Interviewer: The target is a HigA2-like helix-turn-helix domain-containing protein from Vibrio: MNDEKIKQELQKIIKNEYDCSKLVQREFAELLCKKQSRLCGILNNSIGTISISSLLDLVIKIGWKVETKSNSTSRYGFTLKRDSEKYREWKKGVAKMKRLRTAKTT

The starting antibody Fv, numbered sequentially along each chain: VH: EVQLVESGGGLVRPGRSLRLSCTVSGFTVSDYDMSWVRQAPGKGLEWISFIDNDIDDPTKEYAASVKGRFTISRDDSKNIAYLQMNSLKTEDTAVYYCTRILWYISFGTEKGAFDVWGQGTTVTVSS VL: DIQMTQSPSSLSASVGDRVTITCRTSQDIKTYLAWYQQKPGKAPKLLIFDADTLQTGVPSRFSGSGSGTVFTLTISSLQPEDFAAYYCQQAFEKPWTFGQGTRLEIK

The predicted pose of the binder on its target:
Amino acid sequence: MNDEKIKQELQKIIKNEYDCSKLVQREFAELLCKKQSRLCGILNNSIGTISISSLLDLVIKIGWKVETKSNSTSRYGFTLKRDSEKYREWKKGVAKMKRLRTAKTT
Amino acid sequence: EVQLVESGGGLVRPGRSLRLSCTVSGFTVSDYDMSWVRQAPGKGLEWISFIDNDIDDPTKEYAASVKGRFTISRDDSKNIAYLQMNSLKTEDTAVYYCTRILWYISFGTEKGAFDVWGQGTTVTVSS
Amino acid sequence: DIQMTQSPSSLSASVGDRVTITCRTSQDIKTYLAWYQQKPGKAPKLLIFDADTLQTGVPSRFSGSGSGTVFTLTISSLQPEDFAAYYCQQAFEKPWTFGQGTRLEIK
Repeated sequence: MNDEKIKQELQKIIKNEYDCSKLVQREFAELLCKKQSRLCGILNNSIGTISISSLLDLVIKIGWKVETKSNSTSRYGFTLKRDSEKYREWKKGVAKMKRLRTAKTT
Repeated sequence: EVQLVESGGGLVRPGRSLRLSCTVSGFTVSDYDMSWVRQAPGKGLEWISFIDNDIDDPTKEYAASVKGRFTISRDDSKNIAYLQMNSLKTEDTAVYYCTRILWYISFGTEKGAFDVWGQGTTVTVSS
Repeated sequence: DIQMTQSPSSLSASVGDRVTITCRTSQDIKTYLAWYQQKPGKAPKLLIFDADTLQTGVPSRFSGSGSGTVFTLTISSLQPEDFAAYYCQQAFEKPWTFGQGTRLEIK
């Protein structure tokens, strides 16, 4: 699998989490500790200059962990398994962001 | 050590109810999605129910064979999952396994497998 | 629902043999397939997920391959503890469905 396909798959994970979170881009970027302009690029398929390492860092913050494949049929690759504790912390952060939005609008 | 222990099985007559419990140790149930899978005597495996770990309103799903009769639930404070089985039929006779979901990414798509299973509890529905 | 058909339904083999079990699906499920081992009187154990990825702690003599509608589980050198039933499971969509199982017996 080439670098562009890996980037596209990592981007898809981030896009799906953004969609499921129901946060606006500014809130999602704040939770990831990234500038909104970088997130906008990721969400709008402008990933050519973004490193695989940078995309993996975001996926890890969302609650995935990287494990190397340990089977005899693969000399390269990794798998992403749910890091359940980090994911629950991520979901708590999403909920907190929504509460702060509601408090400000009232 | 990660462990699931099912209980509450037994012999019941058709039309009756049972509640199965799944007691969890070695991990926090509130971090995981859970399922029930059953195996009729001498037969293969059948997924029957799923519950996610959403804090406020967990999503629950059922196989057609049990929908409307069985209810999955969880009590995260007690580290327990439940399966309430109502209107039992003879075809519900099986060993019932509580399972934990391993979620993984296959290049952008989240998919599940059953990575931890309990020892099972036997439910026999007979006249 | 996605139908899963394993072949063979049973086979006899000797320690040290190489065996292959096939799972066929009623529709394209990409790579979203898992394999389980079940010893008599015991709960199933996850061996492989995503068609070819070994679960942690599973011996390297187990391997999986395939995509689309045909998948294989291979055991490269049978050990005494490998005599069990084997099930495939599709993870493409609910209801998640299993193959009917393959029983591997000592010859």

Designer: All structures and binding effects here are computed and would need experimental confirmation.

Interviewer: The first candidate is heavy S30E/D31N, in CDR-H1. Heavy S30 lies against target R88, hydrogen-bonding through its backbone; heavy D31 salt-bridges that arginine and touches target S84. Which should bind tighter, candidate or start?

Designer: The candidate, which becomes the working design. Heavy E30 keeps the backbone bond and salt-bridges target R88 and K92, while heavy N31 touches target S84 and E85. The relocated charge may suit this basic patch better.

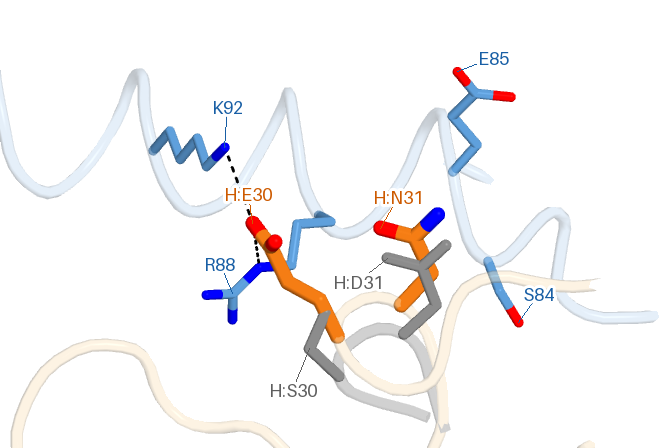
Heavy S30E/D31N near target S84, E85, R88 and K92, with old side chains gray, new ones orange and target residues blue. These views use one predicted model apiece and draw its polar contacts as dashes; the discussion ignores those that don't recur across predictions.

Interviewer: In CDR-H3, heavy W103 contacts target W64 and R82, bonding backbone to backbone with the latter. In CDR-L2, light D50 salt-bridges target R75. Does heavy W103K/light D50Q affect predicted binding?

Designer: Yes, it weakens it greatly, and no reliable pose emerges. Lysine may repel target R82, while glutamine removes a charge pairing.

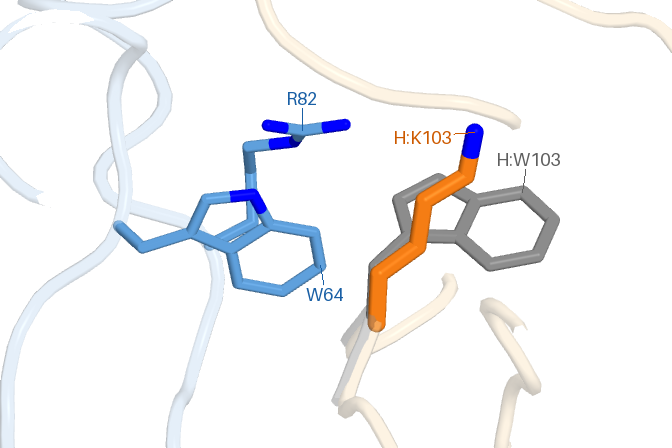
Heavy W103K with target W64 and R82.

Interviewer: Heavy Y32 rests on target S84, and light F49, in the framework, on target K81. How does heavy Y32F/light F49G change predicted affinity?

Designer: It probably lowers it sharply. The placement is uncertain, so either the missing hydroxyl or the missing ring could matter.

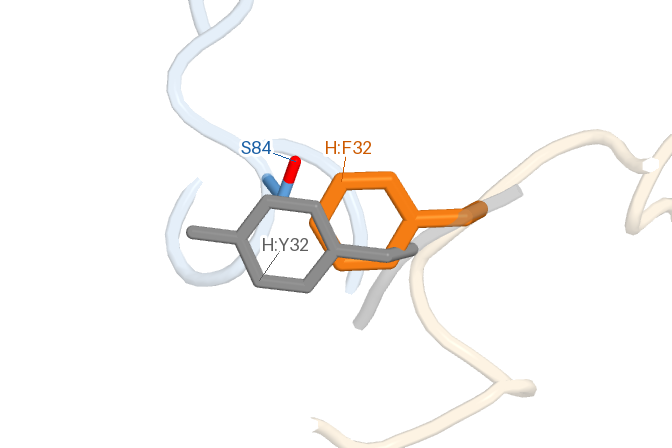
Heavy Y32F with target S84.

Interviewer: Heavy I55, in CDR-H2, leans on target K91 and K92. Would binding be better or worse after heavy I55Q/light D50Q, which also replaces target R75's partner?

Designer: Much worse, the prediction says, without a dependable pose. Glutamines may substitute poorly for a nonpolar contact and a salt bridge.

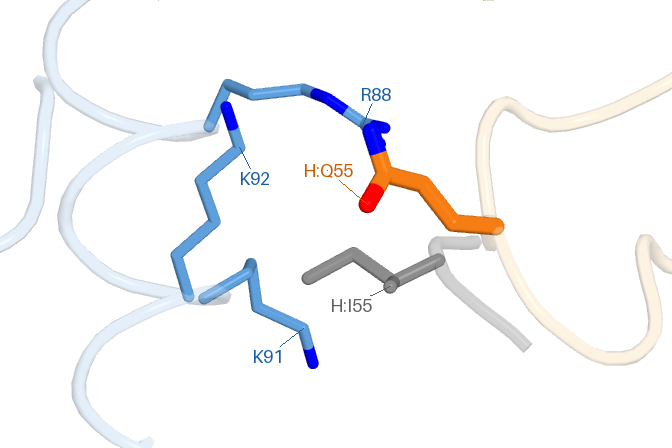
Heavy I55Q, overlaid on the earlier pose, with target R88, K91 and K92.

Interviewer: Briefly: heavy N31G/light D50P and binding? The old residues meet target S84 and E85, and target R75, respectively.

Designer: A large predicted loss, with no trustworthy pose. Glycine and proline could disturb their loops, and light D50's charge is gone again.

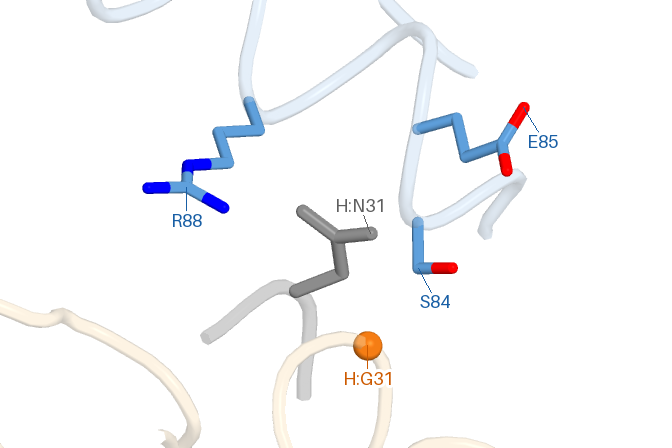
Heavy N31G with target S84, E85 and R88.

Interviewer: Heavy N53 makes a backbone hydrogen bond with target R88, and heavy F107 lies against target R75. Which should bind tighter, heavy N53S/F107G or the working design?

Designer: The candidate, so both edits stay. Heavy S53 only grazes target R88 and K91, while heavy G107's backbone bonds to target K12. Hydrogen bonds from heavy G108 to target E9 and light T53 to target K69 disappear. Glycine may let CDR-H3 settle differently, though the contacts don't clearly explain the gain.

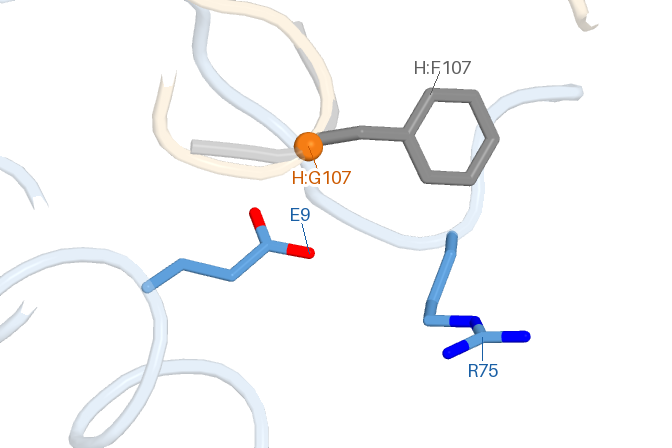
Heavy F107G with target E9 and R75.

Interviewer: Does heavy Y32I/S53A affect predicted binding? The tyrosine touches target S84, and the serine skims target R88 and K91.

Designer: Yes, it weakens it considerably. Heavy I32 finds no stable contact, and heavy A53 just brushes target R88. Isoleucine may lack the ring's reach.

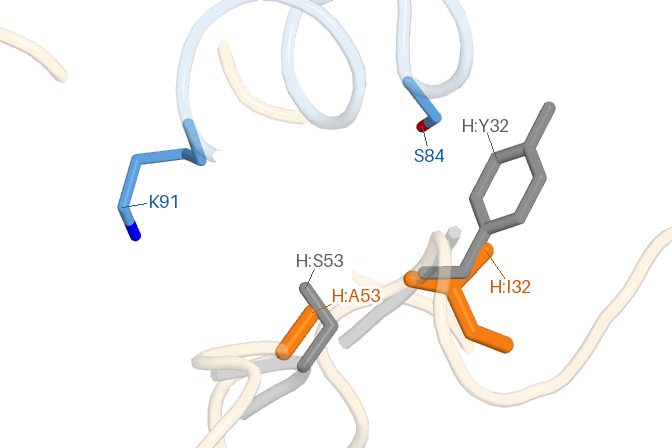
Heavy Y32I/S53A with target S84 and K91.

Interviewer: How does heavy Y32R/G108A change predicted affinity? The tyrosine meets target S84; the glycine grazes target E9, K12, I13 and N16.

Designer: It probably falls steeply, and the pose is unreliable. Arginine adds positive charge near a basic helix, and alanine might crowd the loop.

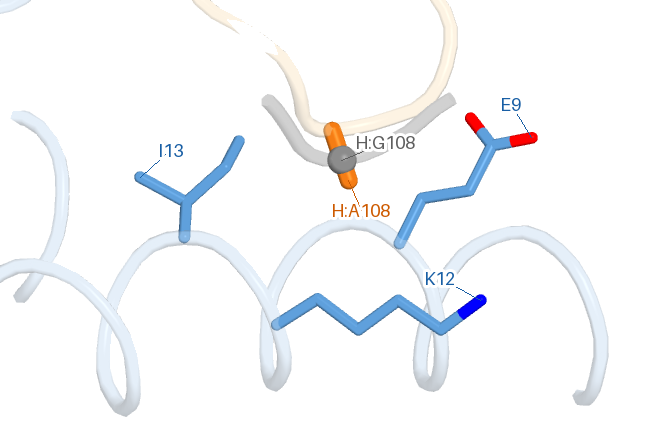
Heavy G108A with target E9, K12 and I13.

Interviewer: Better or worse after heavy E30W/W103D? The glutamate pairs with target R88, and the tryptophan covers target W64 and R82.

Designer: Far worse, as modelled, with no credible pose. Losing both a salt bridge and a broad aromatic surface is a plausible cause.

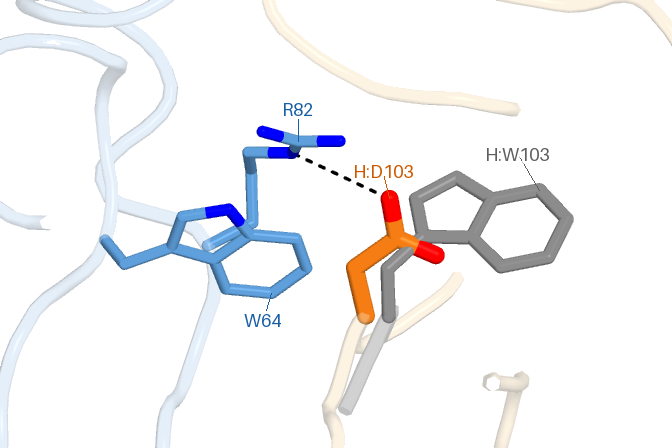
Heavy W103D with target W64 and R82.

Interviewer: Briefly: heavy D54I/Y104R? The aspartate only skims target K91, and the tyrosine target W64, L80 and K81.

Designer: Predicted binding suffers badly. Heavy I54 makes no lasting contact. Heavy R104 salt-bridges target E67 and touches target T79 and K81, but the pose shifts. Heavy E30's backbone bond moves from target R88 to K91, heavy I105 leaves target L80, and light F49 leaves target K81. The new pairing seems not to repay that disruption.

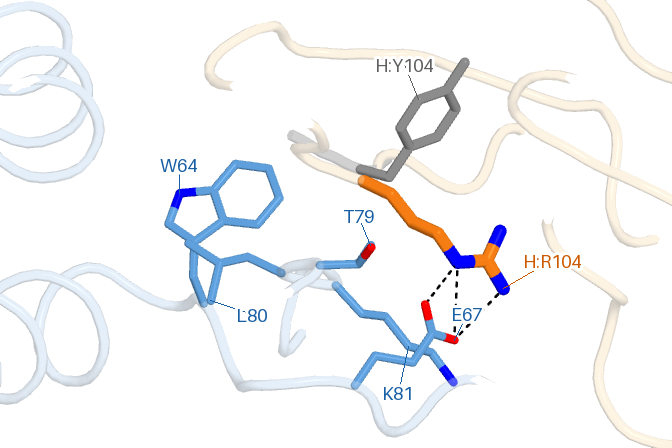
Heavy Y104R with target W64, E67, T79, L80 and K81.

Interviewer: Heavy Y32 sits against target S84, and heavy D33 salt-bridges target R82. Which should bind tighter, heavy Y32H/D33I or the working design?

Designer: The working design, by far. The candidate has no convincing pose, perhaps partly because isoleucine cannot balance the arginine's charge.

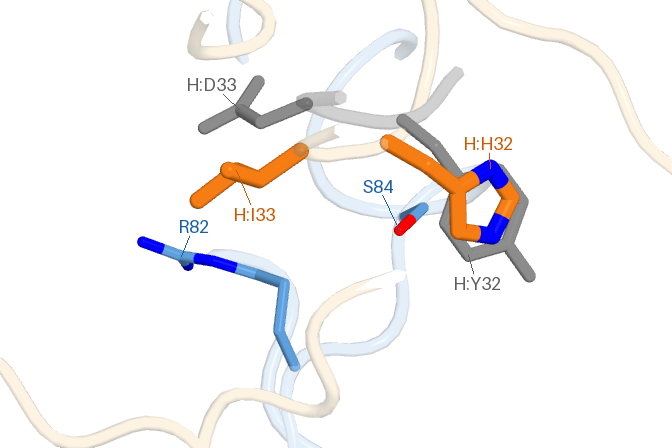
Heavy Y32H/D33I with target R82 and S84.

Interviewer: Heavy I105 nestles against target I13, W64 and L80, bonding to the last one's backbone; heavy G107 bonds to target K12. Does heavy I105L/G107K affect predicted binding?

Designer: Yes, it weakens it. Leucine preserves isoleucine's contacts, but heavy K107 lands near target R75, suggesting charge repulsion.

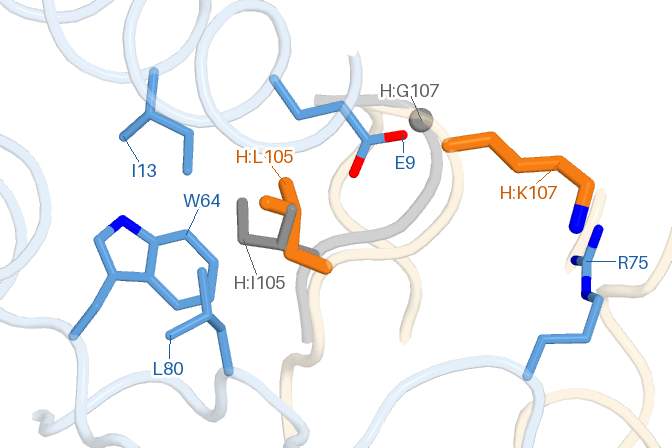
Heavy I105L/G107K with target E9, I13, W64, R75 and L80.

Interviewer: Heavy W103 and E110 both touch target W64, and the glutamate salt-bridges target R82. How does heavy W103Q/E110T change predicted affinity?

Designer: It probably drops a lot. Heavy Q103 keeps the backbone bond to target R82 and adds another hydrogen bond, but heavy T110 loses the salt bridge and scarcely reaches target W64. Contacts with target S84, R88 and K92 also loosen. An extra hydrogen bond apparently cannot replace the packing and charge.

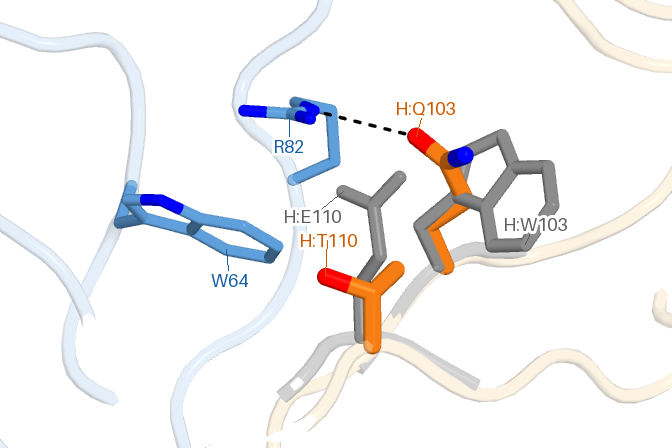
Heavy W103Q/E110T with target W64 and R82.

Interviewer: Better or worse after heavy Y32F/G107I, where the old residues meet target S84 and K12?

Designer: Much worse in the prediction, with the pose unresolved. The hydroxyl may matter, or a branched side chain may hinder CDR-H3.

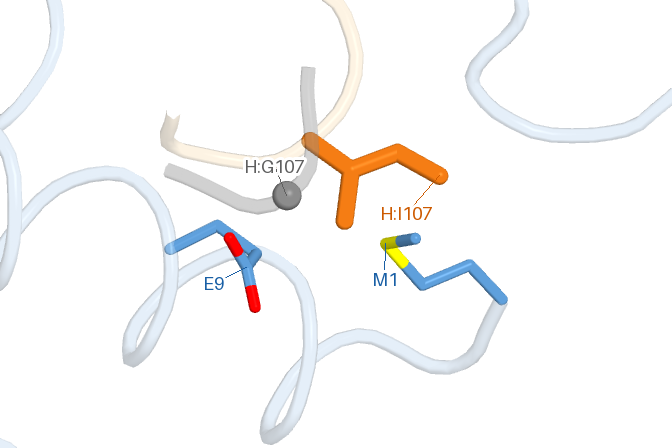
Heavy G107I with target M1 and E9.

Interviewer: Briefly: heavy I105A/light F49I? The isoleucine contacts target I13, W64 and L80, and the phenylalanine target K81.

Designer: Predicted binding improves, and this becomes the working design. Heavy A105 keeps those contacts and the backbone bond, while light I49 merely brushes target T79 and K81. Less bulk might ease the fit, but the contacts don't show which edit helps.

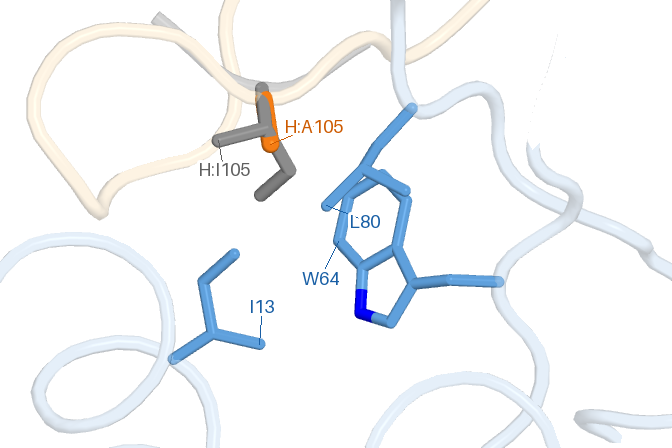
Heavy I105A with target I13, W64 and L80.

Interviewer: Heavy E30 pairs with target R88, and heavy Y104 grazes target W64, T79, L80 and K81. Which should bind tighter, heavy E30L/Y104F or the working design?

Designer: The working design, by a wide margin. Heavy L30 still touches target R88 but loses the salt bridge and backbone bond, the likeliest cost. Heavy F104 remains peripheral. Elsewhere, heavy T109 leaves target K12, while heavy W103 packs against target R82 and light D52 bonds to target S72.

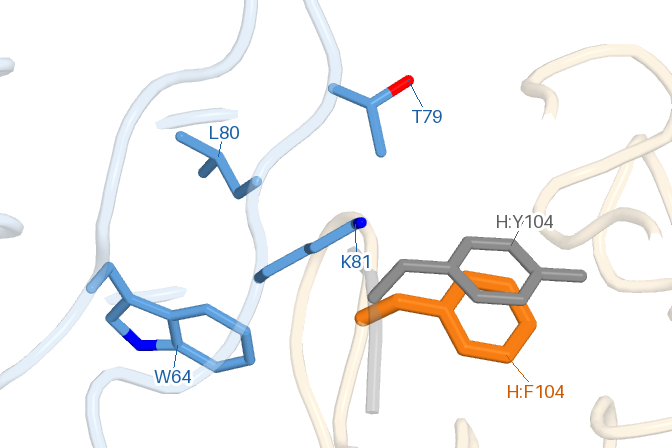
Heavy Y104F with target W64, T79, L80 and K81.

Interviewer: Which design comes out best?

Designer: Heavy S30E/D31N/N53S/I105A/F107G with light F49I, predicted to bind far better than the start, with a confidently modelled interface: VH: EVQLVESGGGLVRPGRSLRLSCTVSGFTVENYDMSWVRQAPGKGLEWISFIDSDIDDPTKEYAASVKGRFTISRDDSKNIAYLQMNSLKTEDTAVYYCTRILWYASGGTEKGAFDVWGQGTTVTVSS VL: DIQMTQSPSSLSASVGDRVTITCRTSQDIKTYLAWYQQKPGKAPKLLIIDADTLQTGVPSRFSGSGSGTVFTLTISSLQPEDFAAYYCQQAFEKPWTFGQGTRLEIK

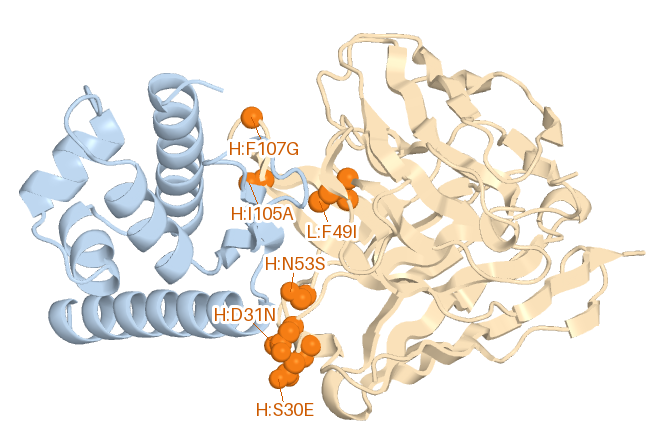
The final complex, target pale blue and binder pale orange, with changed side chains as orange spheres.

Interviewer: What does this target want from a binder?

Designer: The predictions favor CDR-H3 backbone pairing with a target strand: heavy W103 with target R82, and heavy A105 with target L80, where a small nonpolar side chain suffices against target I13 and W64. Acidic residues meet the surrounding positive charges: heavy E30 at target R88, heavy E110 at target R82 and light D52 at target K69. Heavy N31 and Y32 cover target S84, heavy T109 meets target K12, and heavy L102 and light Q55 hold target K81.

They also favor glycine at heavy 107, and disfavor adding positive charge, removing the acids at heavy 30, 33 and 110 or light 50, and replacing aromatic heavy Y32, W103 or Y104. Because every edit came paired, each single-position preference remains an inference.